Interviewer: The target is phthiocerol synthesis polyketide synthase type I PpsC.

Target sequence: MHAALVTSFDRPPQYTEVPDPEPGPDEVLVHVLAAGLHPRVRSGAAGTHYTSDGALPLVPGFDGVGRTEDGRRVFFAGLHAPRGSMAELVAVPAGRLVELPPGLDDVTIAAAMNPAMSAWLALRHRAALQPGESVLVLGATGNAGRLAVQLARHLGARRIVGAGRDATSLEVVRRLGADAIVPLTADDVAERLAREAADVDVVVDYVWGAPTEQALAAVTGARSDPAHLLRWVHVGATAGPTITLPAATLRKTNVQVSGSGQGSVSPEGMVGAITELATLLPQVRPAVDVVAVPLREVAAAWEARTASGTRVVLVP

Starting minibinder: SNEKVEELKEKVRSGEDLDEIEFLFQSLMGTSDEDEVMQFLHEFAEKTDNEEIKDFLLDLLEDYADEF

Folding the sequences together gives this model.
Amino acid sequence: MHAALVTSFDRPPQYTEVPDPEPGPDEVLVHVLAAGLHPRVRSGAAGTHYTSDGALPLVPGFDGVGRTEDGRRVFFAGLHAPRGSMAELVAVPAGRLVELPPGLDDVTIAAAMNPAMSAWLALRHRAALQPGESVLVLGATGNAGRLAVQLARHLGARRIVGAGRDATSLEVVRRLGADAIVPLTADDVAERLAREAADVDVVVDYVWGAPTEQALAAVTGARSDPAHLLRWVHVGATAGPTITLPAATLRKTNVQVSGSGQGSVSPEGMVGAITELATLLPQVRPAVDVVAVPLREVAAAWEARTASGTRVVLVP
Amino acid sequence: SNEKVEELKEKVRSGEDLDEIEFLFQSLMGTSDEDEVMQFLHEFAEKTDNEEIKDFLLDLLEDYADEF
Repeated sequence: MHAALVTSFDRPPQYTEVPDPEPGPDEVLVHVLAAGLHPRVRSGAAGTHYTSDGALPLVPGFDGVGRTEDGRRVFFAGLHAPRGSMAELVAVPAGRLVELPPGLDDVTIAAAMNPAMSAWLALRHRAALQPGESVLVLGATGNAGRLAVQLARHLGARRIVGAGRDATSLEVVRRLGADAIVPLTADDVAERLAREAADVDVVVDYVWGAPTEQALAAVTGARSDPAHLLRWVHVGATAGPTITLPAATLRKTNVQVSGSGQGSVSPEGMVGAITELATLLPQVRPAVDVVAVPLREVAAAWEARTASGTRVVLVP
Repeated sequence: SNEKVEELKEKVRSGEDLDEIEFLFQSLMGTSDEDEVMQFLHEFAEKTDNEEIKDFLLDLLEDYADEF
């Protein structure tokens, strides 16, 4: 078969003929249709990801869309080196396969599932967003943040506030279903957050750092009922890895801060979330910017810069 | 110590090799050095007068937040 093969951590993977994989007793052979090039895929191929054991050669890619030999169209995830999805074939543990309903193309699913899982776990499982509740999305302009807006609307949110730094991207966020937008670069951002988001039930936070400190102060300081529960879910940290959180914030308002990431979900929970999303994504119709690239061009795709927010998907 | 972290910092300060900055950044995400790198890039982007490097770094940080 052909695969993207990493033979050195200081070079891009090369399109290479390798032996076909031999599936074990509990594994299924999958014909790959699309494989996402995510940031974790690049660090895995560089041997620097915290899950890397440093062994070479390896095939990069931890998720994708494929077809089993019995004809099932599936999403799979949770692959580890030396096996990967950037190949014509991959052997996948049977428990990591999720059958895909019709209605959305392979490339869009491969691009969207990872950032959609980020948003879905935060909204559905960590915050437990209920129909009729209101949401602030901090960092709404990225792929995950935009999907959080779309998924919050699907979950029956009554009001969605999207905050981000790029004004043009915020107009996209408004069209996707945000009832209000807040530029994080505005001089009056604290006043805007207090006006637009003081009474939200849930915050999904991709930003962290100083903007999150400002948002916490603005939102908690302006709540009409300080005893009403506010669930603040940390997901990303684009503005820095830490915040200063005054003790009075936690005592004077009913705010709960939690995290959402790979460490907050079991392998079974991850398969469950992917299964839920597989049925939802055709209805949601995720707004992702994607470029499909033939697998034989993987080295060029690895070296090329794409526009900010554009996902690259490799097609065998 | 991580030589890649120091190389990233030097290239960011020079601002002349954006493709290599992106490559080094991506190689350091998901490592024990991630917090140090994120802190450095955020602080540099806030202080720099170079609008091109500022916008590049902010876009890079935002793109990484998409990762599950």

Designer: Every structure and binding outcome here is computed rather than measured.

Interviewer: The first mutant changes the binder's E to Q at position 22 and Y to W at position 64. What happens?

Designer: E22, in helix 2, grazes target R305, and Y64, in helix 4, rests on target P39. The pair is predicted to stabilize the complex and becomes the baseline. Q22 now lies against R305, while W64 keeps P39. Closer packing may explain the gain, but neither replacement is isolated.

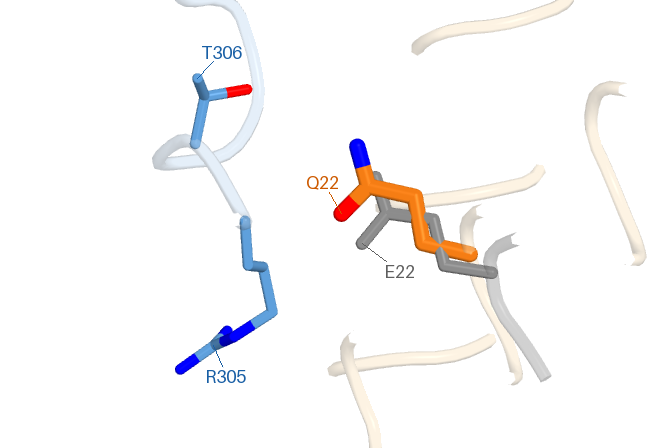
E to Q at position 22 is shown near target R305 and T306, with the old side chain gray, the new one orange and target residues blue. In every panel, a dashed line is a polar contact in that particular model; the text counts only contacts that most of the models share.

Interviewer: What about K to N at position 4 and G to F at position 30?

Designer: K4, in helix 1, only skims the target, and G30, in a loop, brushes target S43 and T48 through Y50. The prediction is about level, so the baseline stays. F30 meets target R40 and H49, contacts that bring the pair no evident benefit.

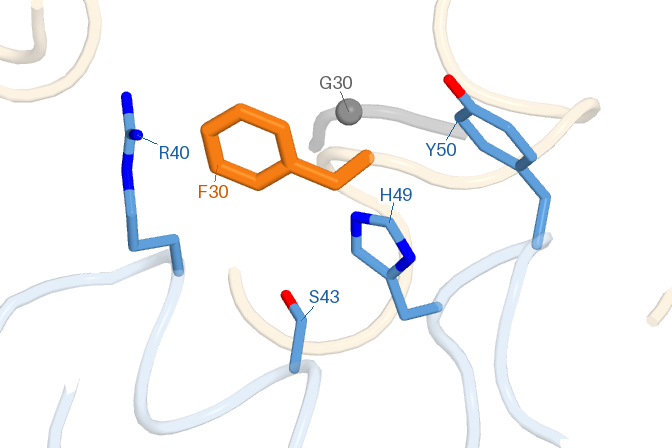
G to F at position 30 appears with target R40, S43, H49 and Y50.

Interviewer: And F to L at position 68?

Designer: F68, the binder's terminal residue, nestles among target N114, M117, S118, L121, G261, Q262 and M270. The calculation has no clear preference, and F68 stays. Leucine keeps most of those neighbors, suggesting that another sizable hydrophobic side chain can serve.

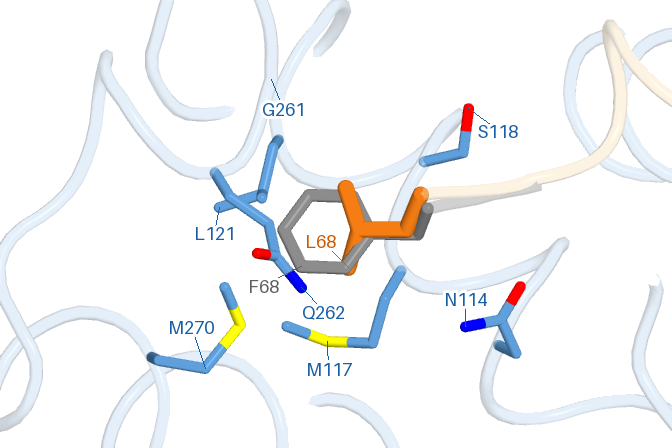
F to L at position 68 is shown among target residues including M117, L121 and M270.

Interviewer: How about F to E at position 68?

Designer: This replaces the same ring beside target M117, L121 and M270. The mutant is strongly disfavored by the calculation and is dropped. No reliable bound arrangement emerges, but burying a charge among those nonpolar side chains would probably be costly.

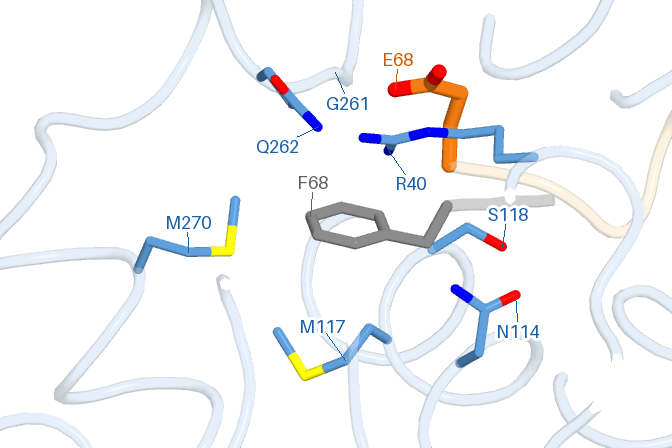
F to E at position 68 appears with target residues including R40, M117 and M270.

Interviewer: What follows from Q to K at position 22 and Q to N at position 26?

Designer: In helix 2, Q22 contacts target R305 and Q26 hydrogen-bonds to target R42. Predicted binding is essentially unchanged, and the baseline holds. N26 loses that bond, and K22 puts a positive charge near R42. Both look unfavorable, so the contacts don't explain the tie.

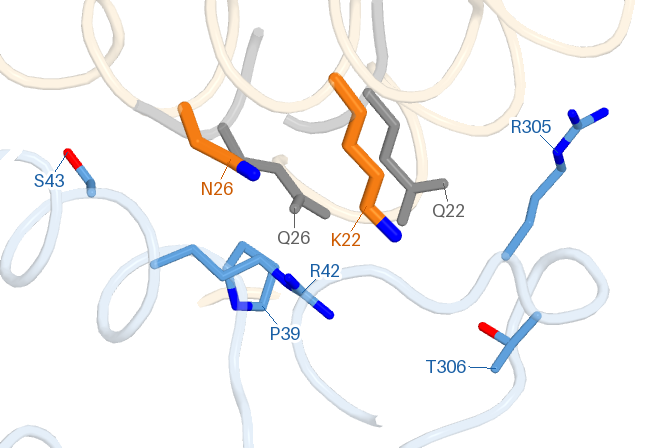
Q to K at position 22 and Q to N at position 26 are shown near target R42, S43 and R305.

Interviewer: Consider L to I at position 18 with L to Y at position 58.

Designer: L18, in helix 2, leans on target R305, and L58, in helix 4, on target R165. This mutant comes out ahead in the prediction, and both replacements carry forward. Each keeps its partner. Tyrosine may offer arginine a broader surface, though its contribution isn't separated.

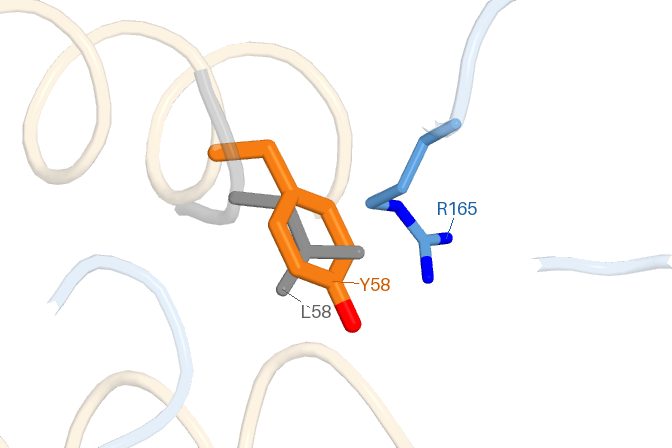
L to Y at position 58 appears beside target R165.

Interviewer: What of F to L at position 56 and Y to G at position 58?

Designer: These helix 4 rings contact target R305 and R165, respectively. The result is a far poorer predicted binder, so both rings stay. L56 and G58 hardly reach the arginines, and contacts with target T238 and P241 disappear. Lost packing is a likely cause, and glycine may also loosen the helix.

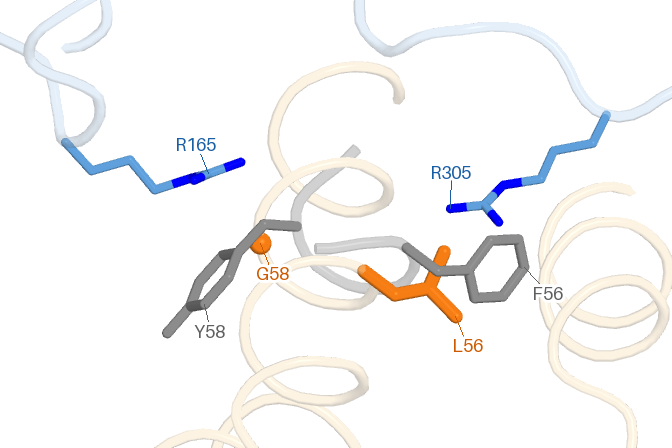
F to L at position 56 and Y to G at position 58 are shown with target R165 and R305.

Interviewer: And Q to F at position 26, alone?

Designer: Q26 sits against target R42, without its earlier hydrogen bond. The replacement is strongly favored by the calculation and joins the baseline. F26 covers target P39 as well as R42, and its backbone bonds to target S43 and T48. The ring probably fits the proline and arginine's nonpolar stem better than glutamine or asparagine does.

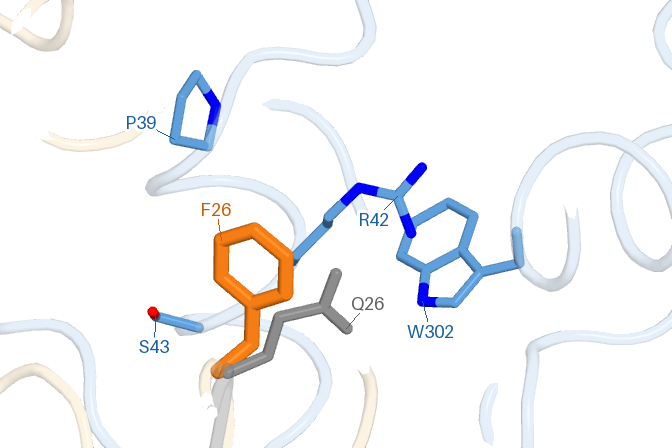
Q to F at position 26 appears with target P39, R42, S43 and W302.

Interviewer: How do I to L at position 18 and S to G at position 27 fare?

Designer: I18 contacts target R305, while S27, also in helix 2, grazes target A46 and T48. The prediction hardly moves, so neither is adopted. L18 keeps R305 and G27 remains peripheral, suggesting some tolerance at both positions.

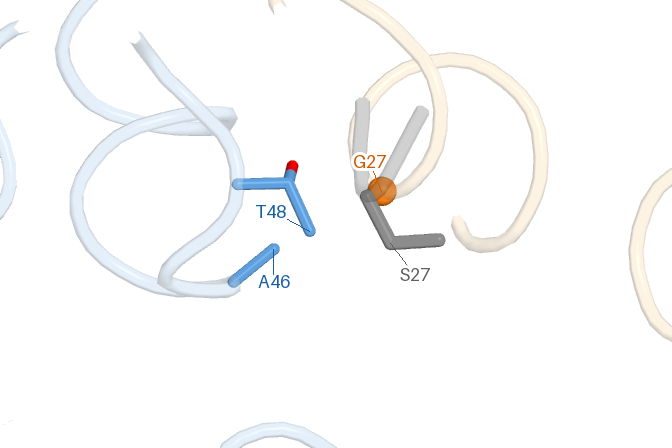
S to G at position 27 is shown near target A46 and T48.

Interviewer: What about M to I at position 29 and E to K at position 67?

Designer: Both lie in loops. M29's backbone bonds to target T48, and E67 rests against target P39 and R40. The pair is predicted to destabilize the complex and is discarded. I29 keeps the backbone bond, but K67 loses R40. A positive side chain plausibly suits that arginine poorly, although I29 may contribute.

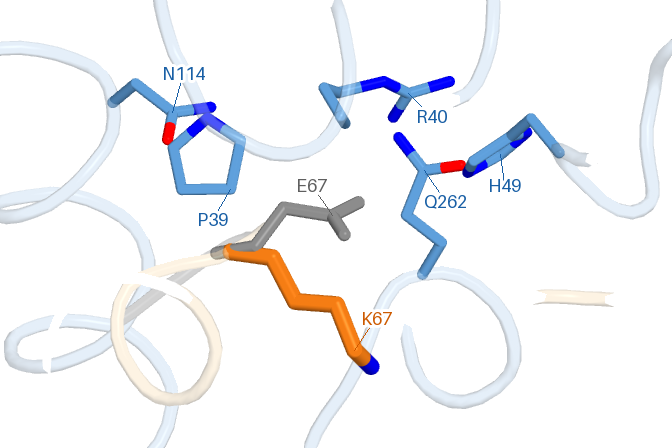
E to K at position 67 appears with target residues including P39, R40 and N114.

Interviewer: Take G to Y at position 30 with D to S at position 66.

Designer: G30 just brushes target T48. D66, ending helix 4, contacts target G142 and bonds to the backbone of target N143 and A144. This is a better predicted binder and becomes the baseline. Y30 spreads across target R40, S43, T48, H49 and Y50, while S66 preserves those bonds. The added surface may help, but the earlier mutant with F30 only ties, so a ring alone may not be the explanation.

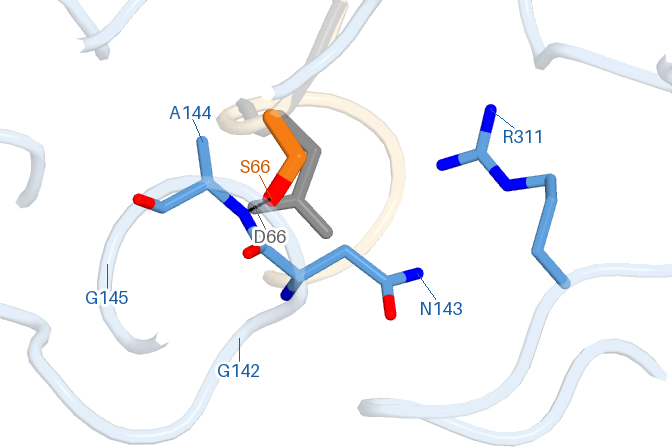
D to S at position 66 is shown beside target G142 through G145 and R311.

Interviewer: And E to S at position 62 with F to S at position 68?

Designer: E62, in helix 4, hydrogen-bonds to target T141, G142 and S308, and F68 occupies its largely nonpolar pocket. The mutant comes out behind in the prediction and is set aside. S62 scarcely reaches the target, and S68 shifts to target V235. Serine seems too short for either role, though the two losses can't be separated.

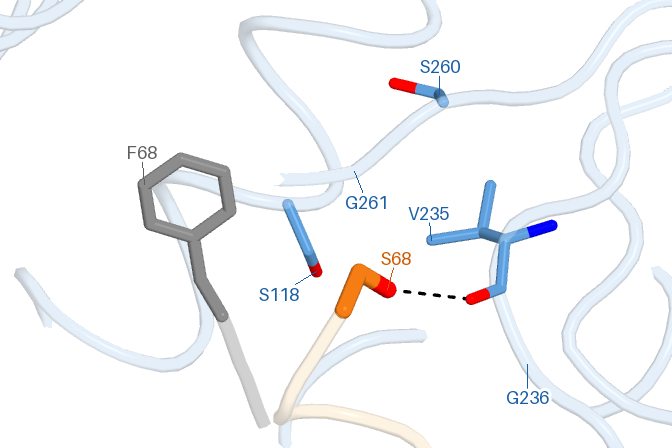
F to S at position 68 appears near target S118, V235 and G261, with the old binder laid onto the new pose.

Interviewer: What happens with H to I at position 42 and E to D at position 52?

Designer: H42, in helix 3, touches target A239, and E52, in helix 4, forms a salt bridge with target R305. The calculation disfavors the pair, leaving the baseline intact. I42 adds target T238 and D52 keeps the bridge, so local contacts don't explain it. Losses elsewhere might, including binder E46's bridge to target R165.

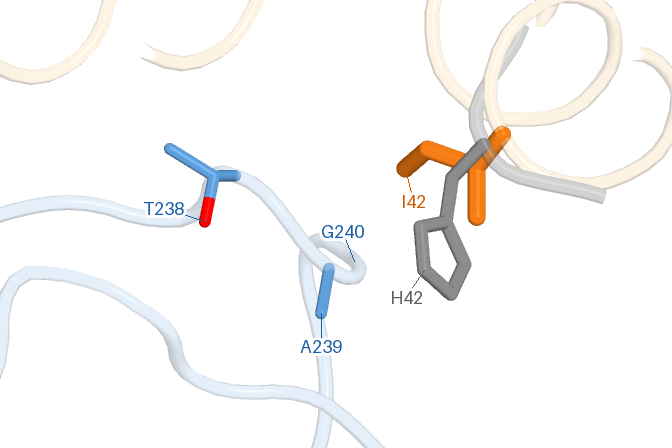
H to I at position 42 is shown with target T238, A239 and G240.

Interviewer: How about E to M at position 46?

Designer: E46 makes that bridge to target R165 from helix 3. The mutant is a poorer predicted binder, so glutamate stays. M46 finds no lasting target contact, which suggests the charge pairing matters, although some contacts elsewhere also vanish.

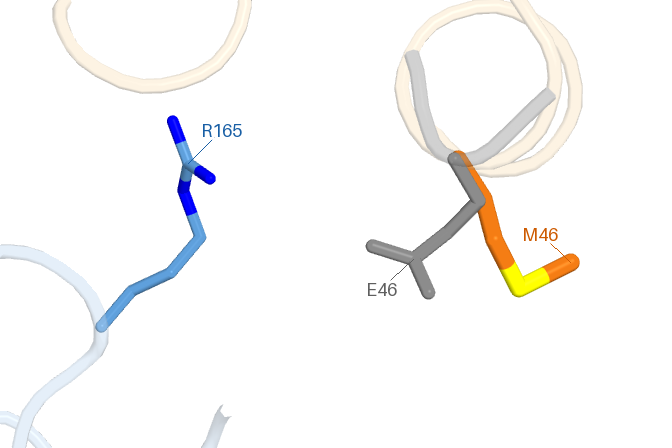
E to M at position 46 appears beside target R165.

Interviewer: Which design is best overall?

Designer: The baseline carrying I18, Q22, F26, Y30, Y58, W64 and S66. It is a far better predicted binder than the start, with a confidently modelled interface.

Its sequence: SNEKVEELKEKVRSGEDIDEIQFLFFSLMYTSDEDEVMQFLHEFAEKTDNEEIKDFLYDLLEDWASEF

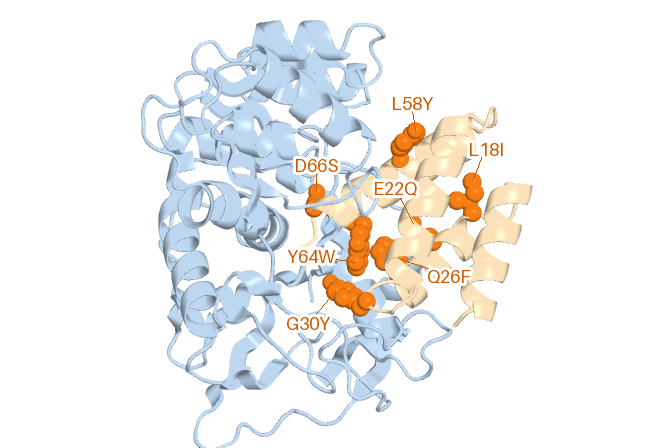
The whole final complex shows the target in pale blue, the binder in pale orange and side chains that differ from the start as orange spheres.

Interviewer: So what does this target want from a binder?

Designer: The predictions most clearly favor phenylalanine at binder position 26, against target P39 and R42, and a hydrophobic residue such as phenylalanine or leucine at 68, among target M117, L121 and M270. They also favor glutamate at 46, facing target R165.

Less certainly, since the evidence comes from paired replacements, they favor binder Y58 against target R165, W64 on target P39 and Y30 along target T48 through Y50. The same caution covers the polar contacts: binder E62 with target T141 and S308, S66 with the backbone of target N143 and A144, and E67 with target R40.

The predictions argue against burying a charge at 68 or removing the acid at 46. They probably also disfavor lysine at 67, trimming the rings at 56 and 58 together, and shrinking both 62 and 68 to serine.